The starting design is a nanobody modelled against a DUF4031 domain-containing protein from Actinomycetes. Its CDR3 makes most of the contact, with CDR1 and CDR2 alongside.

Target: MTVYVDNARIPARVGRHATTWSHLFADTQDELHAFAARLGLRRSWFQDPVKIGKPFKARPGSRAAENWHYDVTESKRAQAVRLGAVEVSWRDAVAIINARYQAGQGAESEMEKQA

Starting nanobody: DVQLVESGGGLVQAGGSLRVSCAASGRTFILLRMGWFRQAPGKEREFVAAIDLDDGSTYYADSVKGRFTISRDSAKNTVYLQMNSLKPEDTAVYYCAALVWLSSFGPGFEGLYRYWGQGTQVTVSS

Backbone model:
């Protein structure tokens, strides 16, 4: 049971200052929400692709639906690591999410074979 | 990894039409959305259109709605941009781009796109 934080560092300007955002996710949503609460993140900041309105809505059961996460600033990312989140590259984050999706589809090793 | 290759750019008269293509190759199964950005000389790169690879939902910049159509051929891992009623202000290098992670930042948020083609020139003469 593991919480992950990637290194996407997507730049977004808020006012006059650029910030970077990375993805916080976990093996289960319950683990993610508990960890996010320890970081001081609000539950309303949770990004659930199946429940988000246009333009980000994903169909239930799709690969995109597996991309539930919190967005974290560089400061919160560093704090997440101190609290025990596992650092991964954004490519490894995609691999983890895709492996979970494929396991639900009965194709557990397909991503490893294609990588 | 993933490679994106654009084709189909060229010179066209105002009011004319042109179709550009983007072929994806490599580990294409990781892609969630593909789209087009464009950059005119002296201007910032701007969003044009995008298509979700799971359900075909489309998104357009206001400046191209009603004139441009994005579509996909899933059998060929290819995305098309049909550009109709072209205007001189559509002159730009058109870049294919793809993302692997959906986000609340919006479908046109350039920072989400991890893979980019080298671009194809579209020139609209008056």
């Amino acid at each position: 049971m593991t919480v992950y934080v990637d290194n996407a560092r997507i730049p977004a300007r808020v006012g006059r200052h650029a910030t970077t955002w990375s993805h916080l996710f976990a093996d289960t949503q319950d683990e993610l929400h508990a960890f996010a609460a320890r970081l001081g993140l609000r539950r309303s900041w949770f990004q659930d692709p199946v429940k988000i309105g246009k333009p980000f809505k994903a169909r239930p059961g799709s690969r995109a639906a597996e991309n539930w996460h919190y967005d974290v600033t560089e400061s919160k990312r560093a704090q997440a690591v101190r609290l025990g989140a596992v650092e991964v590259s954004w490519r490894d984050a995609v691999a983890i999410i895709n492996a979970r999706y494929q396991a639900g589809q009965g194709a557990e090793s397909e991503m490893e074979k294609q990588a | 990894d993933v490679q994106l290759v654009e084709s189909g750019g060229g010179l066209v008269q105002a009011g004319g039409s042109l179709r550009v293509s983007c072929a994806a190759s490599g580990r294409t199964f990781i892609l969630l959305r593909m789209g087009w950005f464009r950059q005119a000389p002296g201007k910032e790169r701007e969003f044009v259109a995008a298509i979700d690879l799971d359900d075909g939902s489309t998104y357009y910049a206001d400046s191209v709605k009603g004139r441009f159509t994005i579509s996909r051929d899933s059998a060929k891992n290819t995305v098309y941009l049909q550009m109709n009623s072209l205007k001189p202000e559509d002159t730009a290098v058109y870049y294919c781009a793809a993302l692997v992670w959906l986000s609340s930042f919006g479908p046109g948020f350039e920072g989400l796109y991890r893979y980019w083609g080298q671009g194809t020139q579209v020139t609209v003469s008056s």

Numbering is sequential along each chain, rather than following an antibody scheme. Binder Trp101 sits among target His23, Phe25, His69 and Ile97, while binder Phe105 and Phe109 cover the strand residues around target Ala12. Every structure and binding outcome here comes from computation, not experiment.

Binder Phe109, in CDR3, rests on target Ile10, Pro11 and Ala12. What is the expected outcome of F109N? Probably improved binding. Asn109 hydrogen-bonds to the backbone of target Pro11, and binder Leu112 now reaches Ile10. This stretch of strand seems to suit a polar partner better than a ring. The substitution is kept.

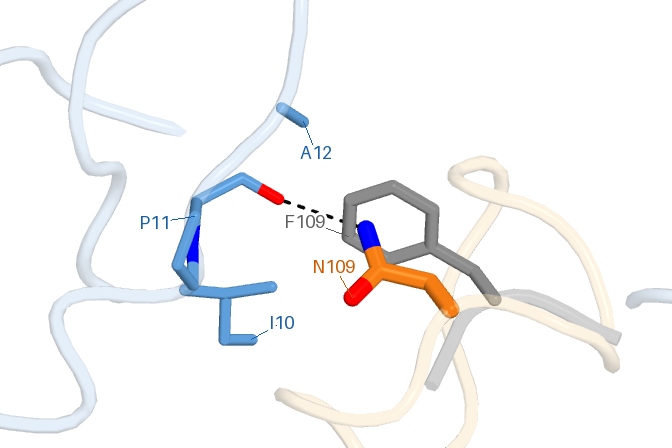
F109N beside target Ile10, Pro11 and Ala12, with the old side chain gray, the new one orange and target residues blue. The close-ups each come from a single predicted structure, whose polar contacts are dashed; the text counts only contacts that most of the models share.

Binder Ile30 (CDR1) touches target Val94, Leu102 (CDR3) touches Phe56 and Ala64, and Asp52 (CDR2) has no lasting partner. Can I order I30S, D52N and L102Y without expecting to lose binding? Yes, binding should improve. Ser30 hydrogen-bonds to target Arg63 and Asn98, and Asn52 meets Phe56. Tyr102 nestles into a target loop, bonding to the backbone of Ile52, Lys54 and Phe56. That looks valuable, although this variant cannot apportion credit. All three are carried forward.

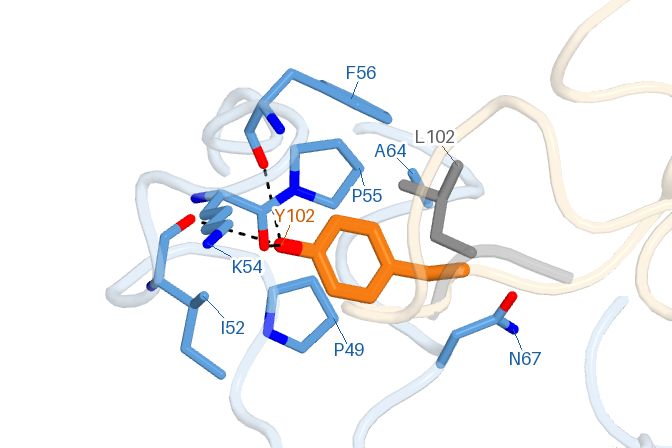
L102Y with target Pro49, Ile52, Lys54, Pro55, Phe56, Ala64 and Asn67.

In CDR3, binder Ser103 grazes target Pro55 and Leu112 contacts Ile10. Is predicted binding diminished by S103F with L112F? Yes, greatly. Phe112 keeps Ile10 and Phe103 only brushes His23, but the nanobody shifts, and its Trp101 loses target Phe25 and the bond to His69. The added bulk may unseat the loop.

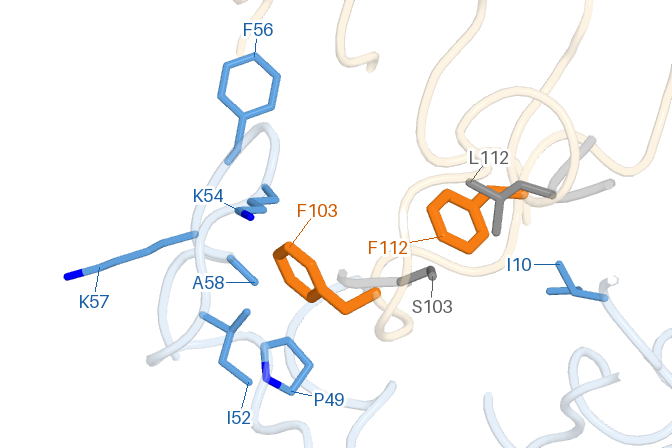
S103F and L112F with target Ile10, Pro49, Ile52, Lys54 and Phe56.

Binder Arg27 (CDR1) has no stable contact, while Val100 (CDR3) touches target Trp90 and Val94 and bonds to Arg63 through its backbone. Is modelled binding preserved, improved or reduced following R27L and V100T? Improved. Leu27 skims target Asn98, and Thr100 keeps Arg63 and Val94 but leaves Trp90. Binder Tyr102 also lies closer against target Ile52 and Lys54, though the contacts offer no clear cause for the gain. Both substitutions join the best design so far.

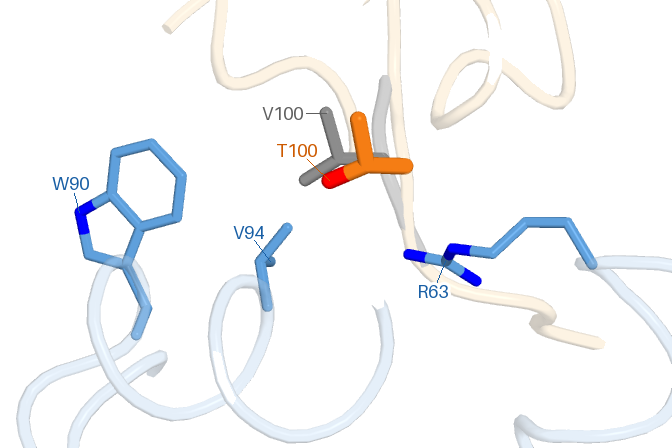
V100T with target Arg63, Trp90 and Val94.

Binder Asp54 (CDR2) lies against target Phe56, Ser103 grazes Pro55, and Phe105 covers Ile10, Ala12 and Trp21. Would D54V, S103T and F105Q give me a better predicted binder? No, a much worse one. The variant cannot be placed reliably on the target, so its contacts are unknown. Losing the ring over that nonpolar patch is one possible cause.

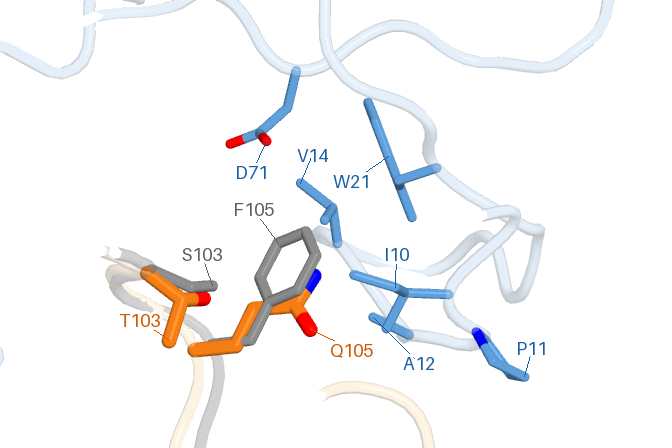
F105Q and S103T overlaid on the earlier pose, with target Ile10, Ala12, Val14 and Trp21.

Binder Tyr102 bonds to the backbone of target Ile52, Lys54 and Phe56. Would Y102F be a gain or a loss for computed binding? A loss. The ring still touches Pro49, Pro55, Phe56 and Asn67, but the hydrogen bonds vanish. Since only the hydroxyl is removed, that group probably fastens the ring to the target loop.

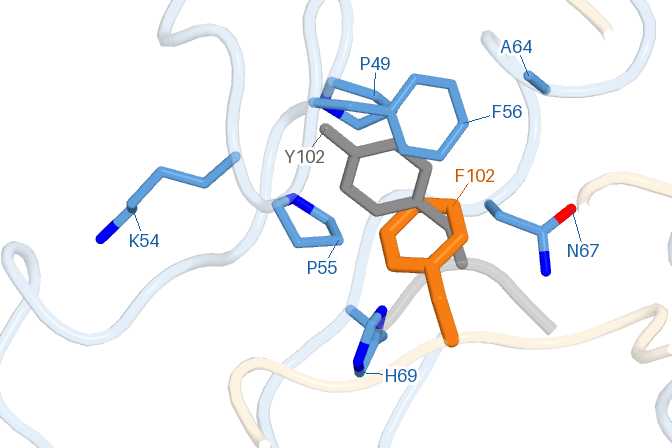
Y102F with target Pro49, Lys54, Pro55, Phe56 and Asn67.

Binder Arg33 (CDR1) brushes target Pro55, Ser104 hydrogen-bonds to Gln47, and Phe105 covers the Trp21 patch. What is the expected outcome of R33I, S104R and F105K? Probably sharply diminished binding. Ile33 reaches target Phe56, but Arg104 touches Gln47 without bonding, and Lys105 trades the patch for a bond to the Pro11 backbone. Long, charged side chains seem poor replacements here, although no substitution is isolated.

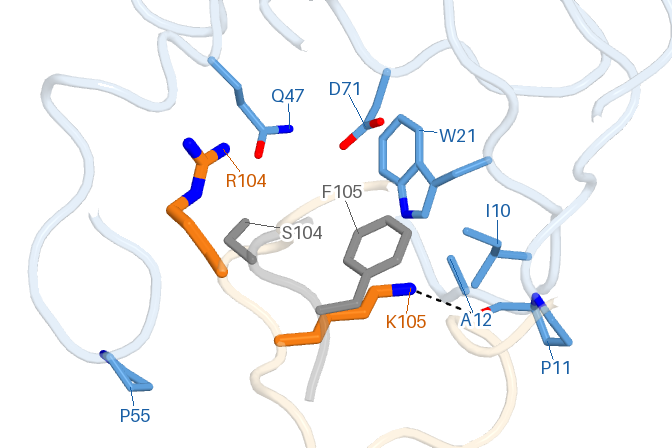
F105K and S104R with target Ile10, Pro11, Ala12, Trp21 and Gln47.

Binder Trp101 bonds to target His23 and His69 amid Phe25, Ala93, Val94 and Ile97, and Tyr102 holds the Phe56 loop. Can I order W101I with Y102L and expect to keep binding? No, binding likely drops steeply. Ile101 retains only His23 and Leu102 only Phe56. These smaller aliphatic side chains cannot supply the same hydrogen bonds and presumably leave space unfilled.

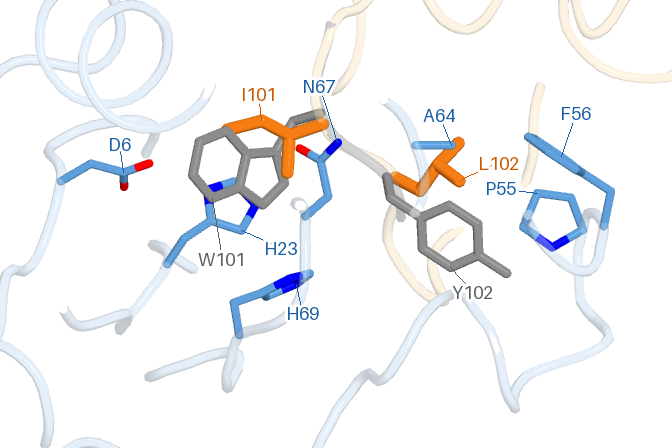
W101I and Y102L with target His23, Pro55, Phe56, Asn67 and His69.

Binder Phe29 (CDR1) leans on target Asn98, Tyr101 and Gln102 in a helix, while binder Tyr102 holds the Phe56 loop. Is predicted binding diminished by F29D with Y102F? Yes, severely. Asp29 makes only glancing contact, and Phe102 keeps just Pro49 and Phe56. The fall exceeds that of Y102F alone, suggesting that the helix prefers a ring to a small charged group.

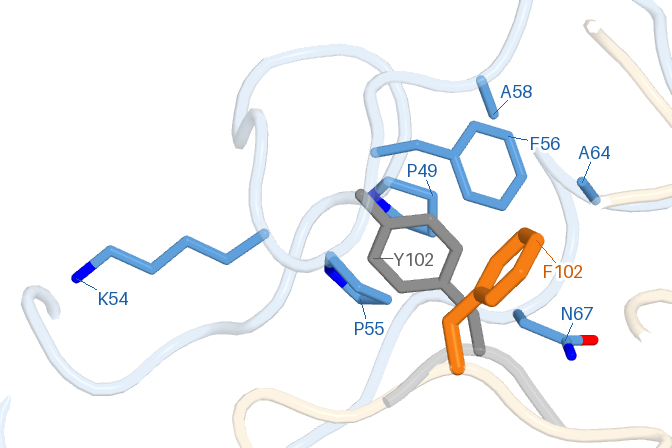
Y102F with target Pro49, Lys54, Pro55, Phe56 and Asn67.

Binder Arg114, late in CDR3, touches target Trp90 and bonds to the Ala8 backbone. Is modelled binding preserved, improved or reduced following R114Q? Preserved, more or less. Gln114 keeps Trp90 but loses Ala8, so that bond and the positive charge appear dispensable. The best design so far retains Arg114.

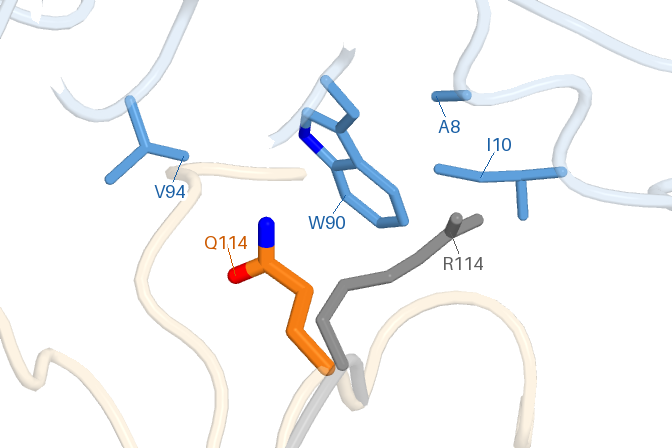
R114Q with target Ala8, Ile10, Trp90 and Val94.

Binder Ser57, in CDR2, only skims target Pro55. Would S57P give me a better predicted binder? No, a far worse one. Pro57 reaches target Phe56, but binder Asp55 lets go of it, and Trp101 loses its bond to target His23. Proline restricts the backbone and may reshape CDR2, disturbing the fit further away.

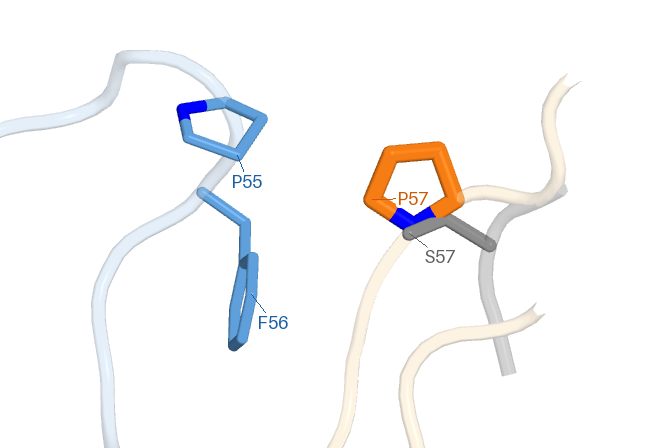
S57P with target Pro55 and Phe56.

Binder Asp54 sits against target Phe56, and Arg114 against Ala8 and Trp90. Would D54R with R114K be a gain or a loss for computed binding? A heavy loss. No dependable placement emerges. Since position 114 tolerates glutamine, suspicion falls on the charge reversal at 54, near target Arg59, but this remains an inference.

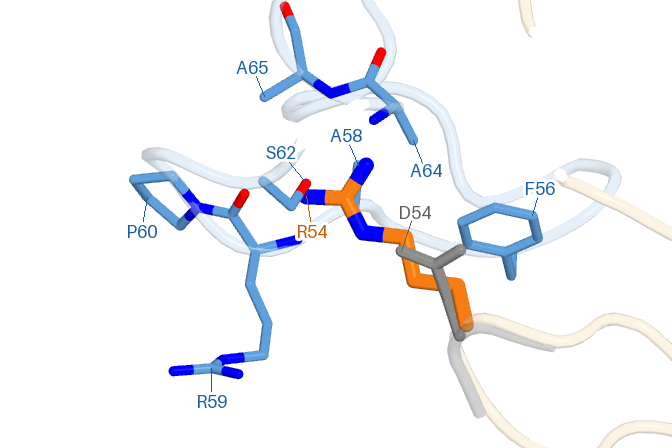
D54R overlaid on the earlier pose, with target Phe56, Ala58, Arg59 and Pro60.

Binder Thr100 touches target Val94 and bonds to Arg63 through its backbone. What is the expected outcome of T100A? Probably unchanged binding. Ala100 keeps both contacts, so the threonine hydroxyl seems unnecessary. The best design so far keeps Thr100.

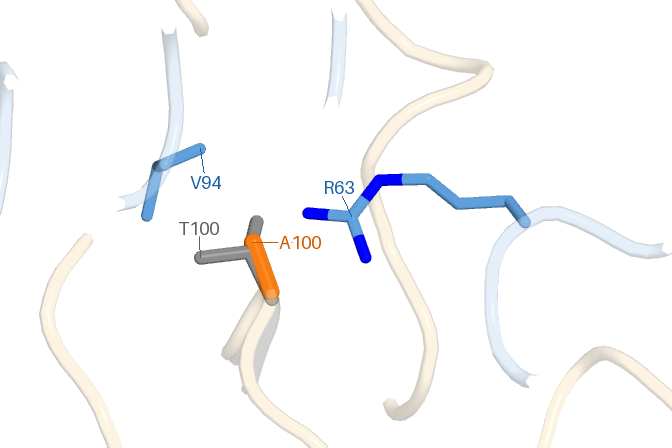
T100A with target Arg63 and Val94.

Binder Phe29 rests on the target helix around Tyr101, and Asp54 on target Phe56. Can I order F29N with D54V without expecting to lose binding? No, binding likely falls a long way. Val54 still meets Phe56, but Asn29 merely grazes the helix, and binder Trp101 loses its bonds to both target histidines. Losing the ring may again loosen the fit, though Val54 could share the blame.

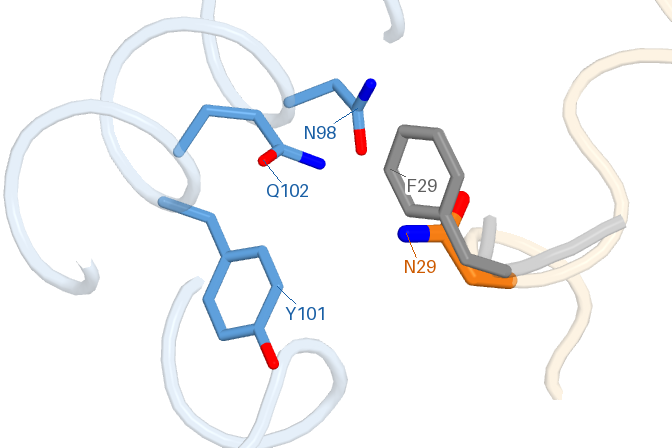
F29N with target Asn98, Tyr101 and Gln102.

Binder Tyr59 (CDR2) brushes target Pro55, Tyr102 holds the Phe56 loop, and Leu112 touches Ile10. Is predicted binding diminished by Y59L, Y102F and L112W? Yes, greatly. Leu59 finds no partner, Phe102 loses its hold on Phe56, and Trp112 spreads to target Trp21 and His23. Binder Trp101 no longer bonds to His23, so crowding may compound the missing hydroxyl.

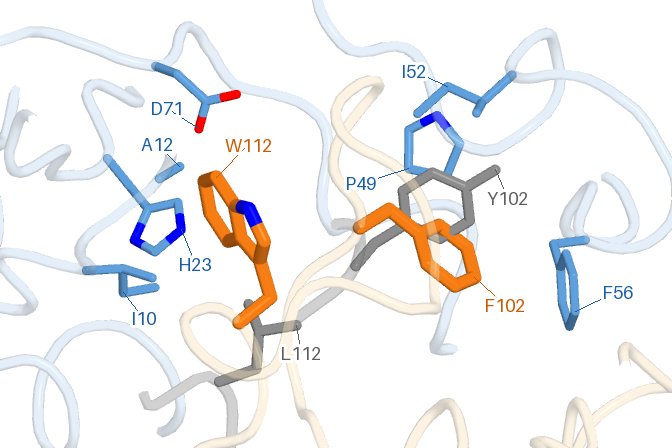
Y102F and L112W with target Ile10, Ala12, His23, Pro49 and Phe56.

Binder Arg33 skims target Pro55, and Asn109 bonds to the Pro11 backbone. Is modelled binding preserved, improved or reduced following R33V and N109S? Much reduced. Ser109 loses contact, perhaps being too short. Val33 meets target Phe56 while binder Asp54 and Asp55 leave it, so either substitution could be responsible.

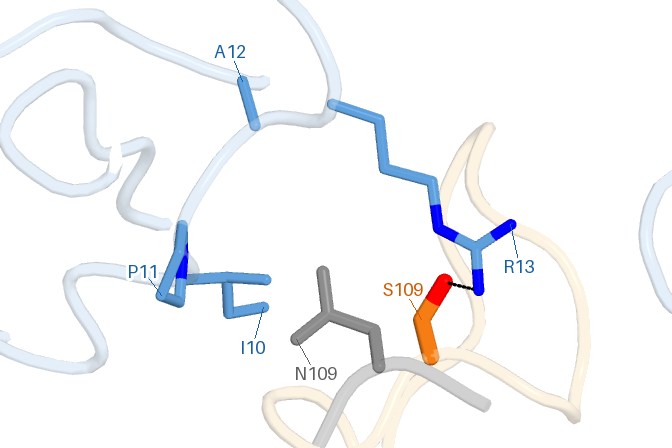
N109S with target Ile10, Pro11, Ala12 and Arg13.

The best design overall carries R27L, I30S, D52N, V100T, L102Y and F109N. It is predicted to bind far better than the starting design, with a confidently modelled interface.

Final nanobody: DVQLVESGGGLVQAGGSLRVSCAASGLTFSLLRMGWFRQAPGKEREFVAAINLDDGSTYYADSVKGRFTISRDSAKNTVYLQMNSLKPEDTAVYYCAALTWYSSFGPGNEGLYRYWGQGTQVTVSS

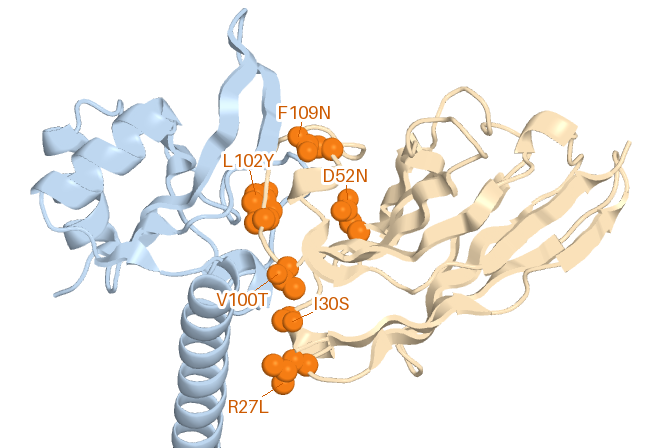
The final complex, with the target pale blue, the binder pale orange and side chains that differ from the start as orange spheres.

The predictions favor a binder centered on aromatic residues in CDR3: Trp101 bonded to target His23 and His69, and Tyr102 with its hydroxyl available to the backbone of the target's Phe56 loop. Asparagine at binder position 109 suits the Pro11 backbone better than phenylalanine. With less certainty, since they change only in combinations, the predictions favor keeping binder Phe29 on the target helix, Phe105 over target Trp21, Ser104 by Gln47, and Arg33 and Asp54 near the Phe56 loop. Binder position 100 accepts threonine or alanine, and 114 accepts arginine or glutamine.

They argue against removing the Tyr102 hydroxyl or placing proline at 57 and, more tentatively, against bulky rings at 103 or 112, positive charge at 54, and polar replacements for Phe29 or Phe105.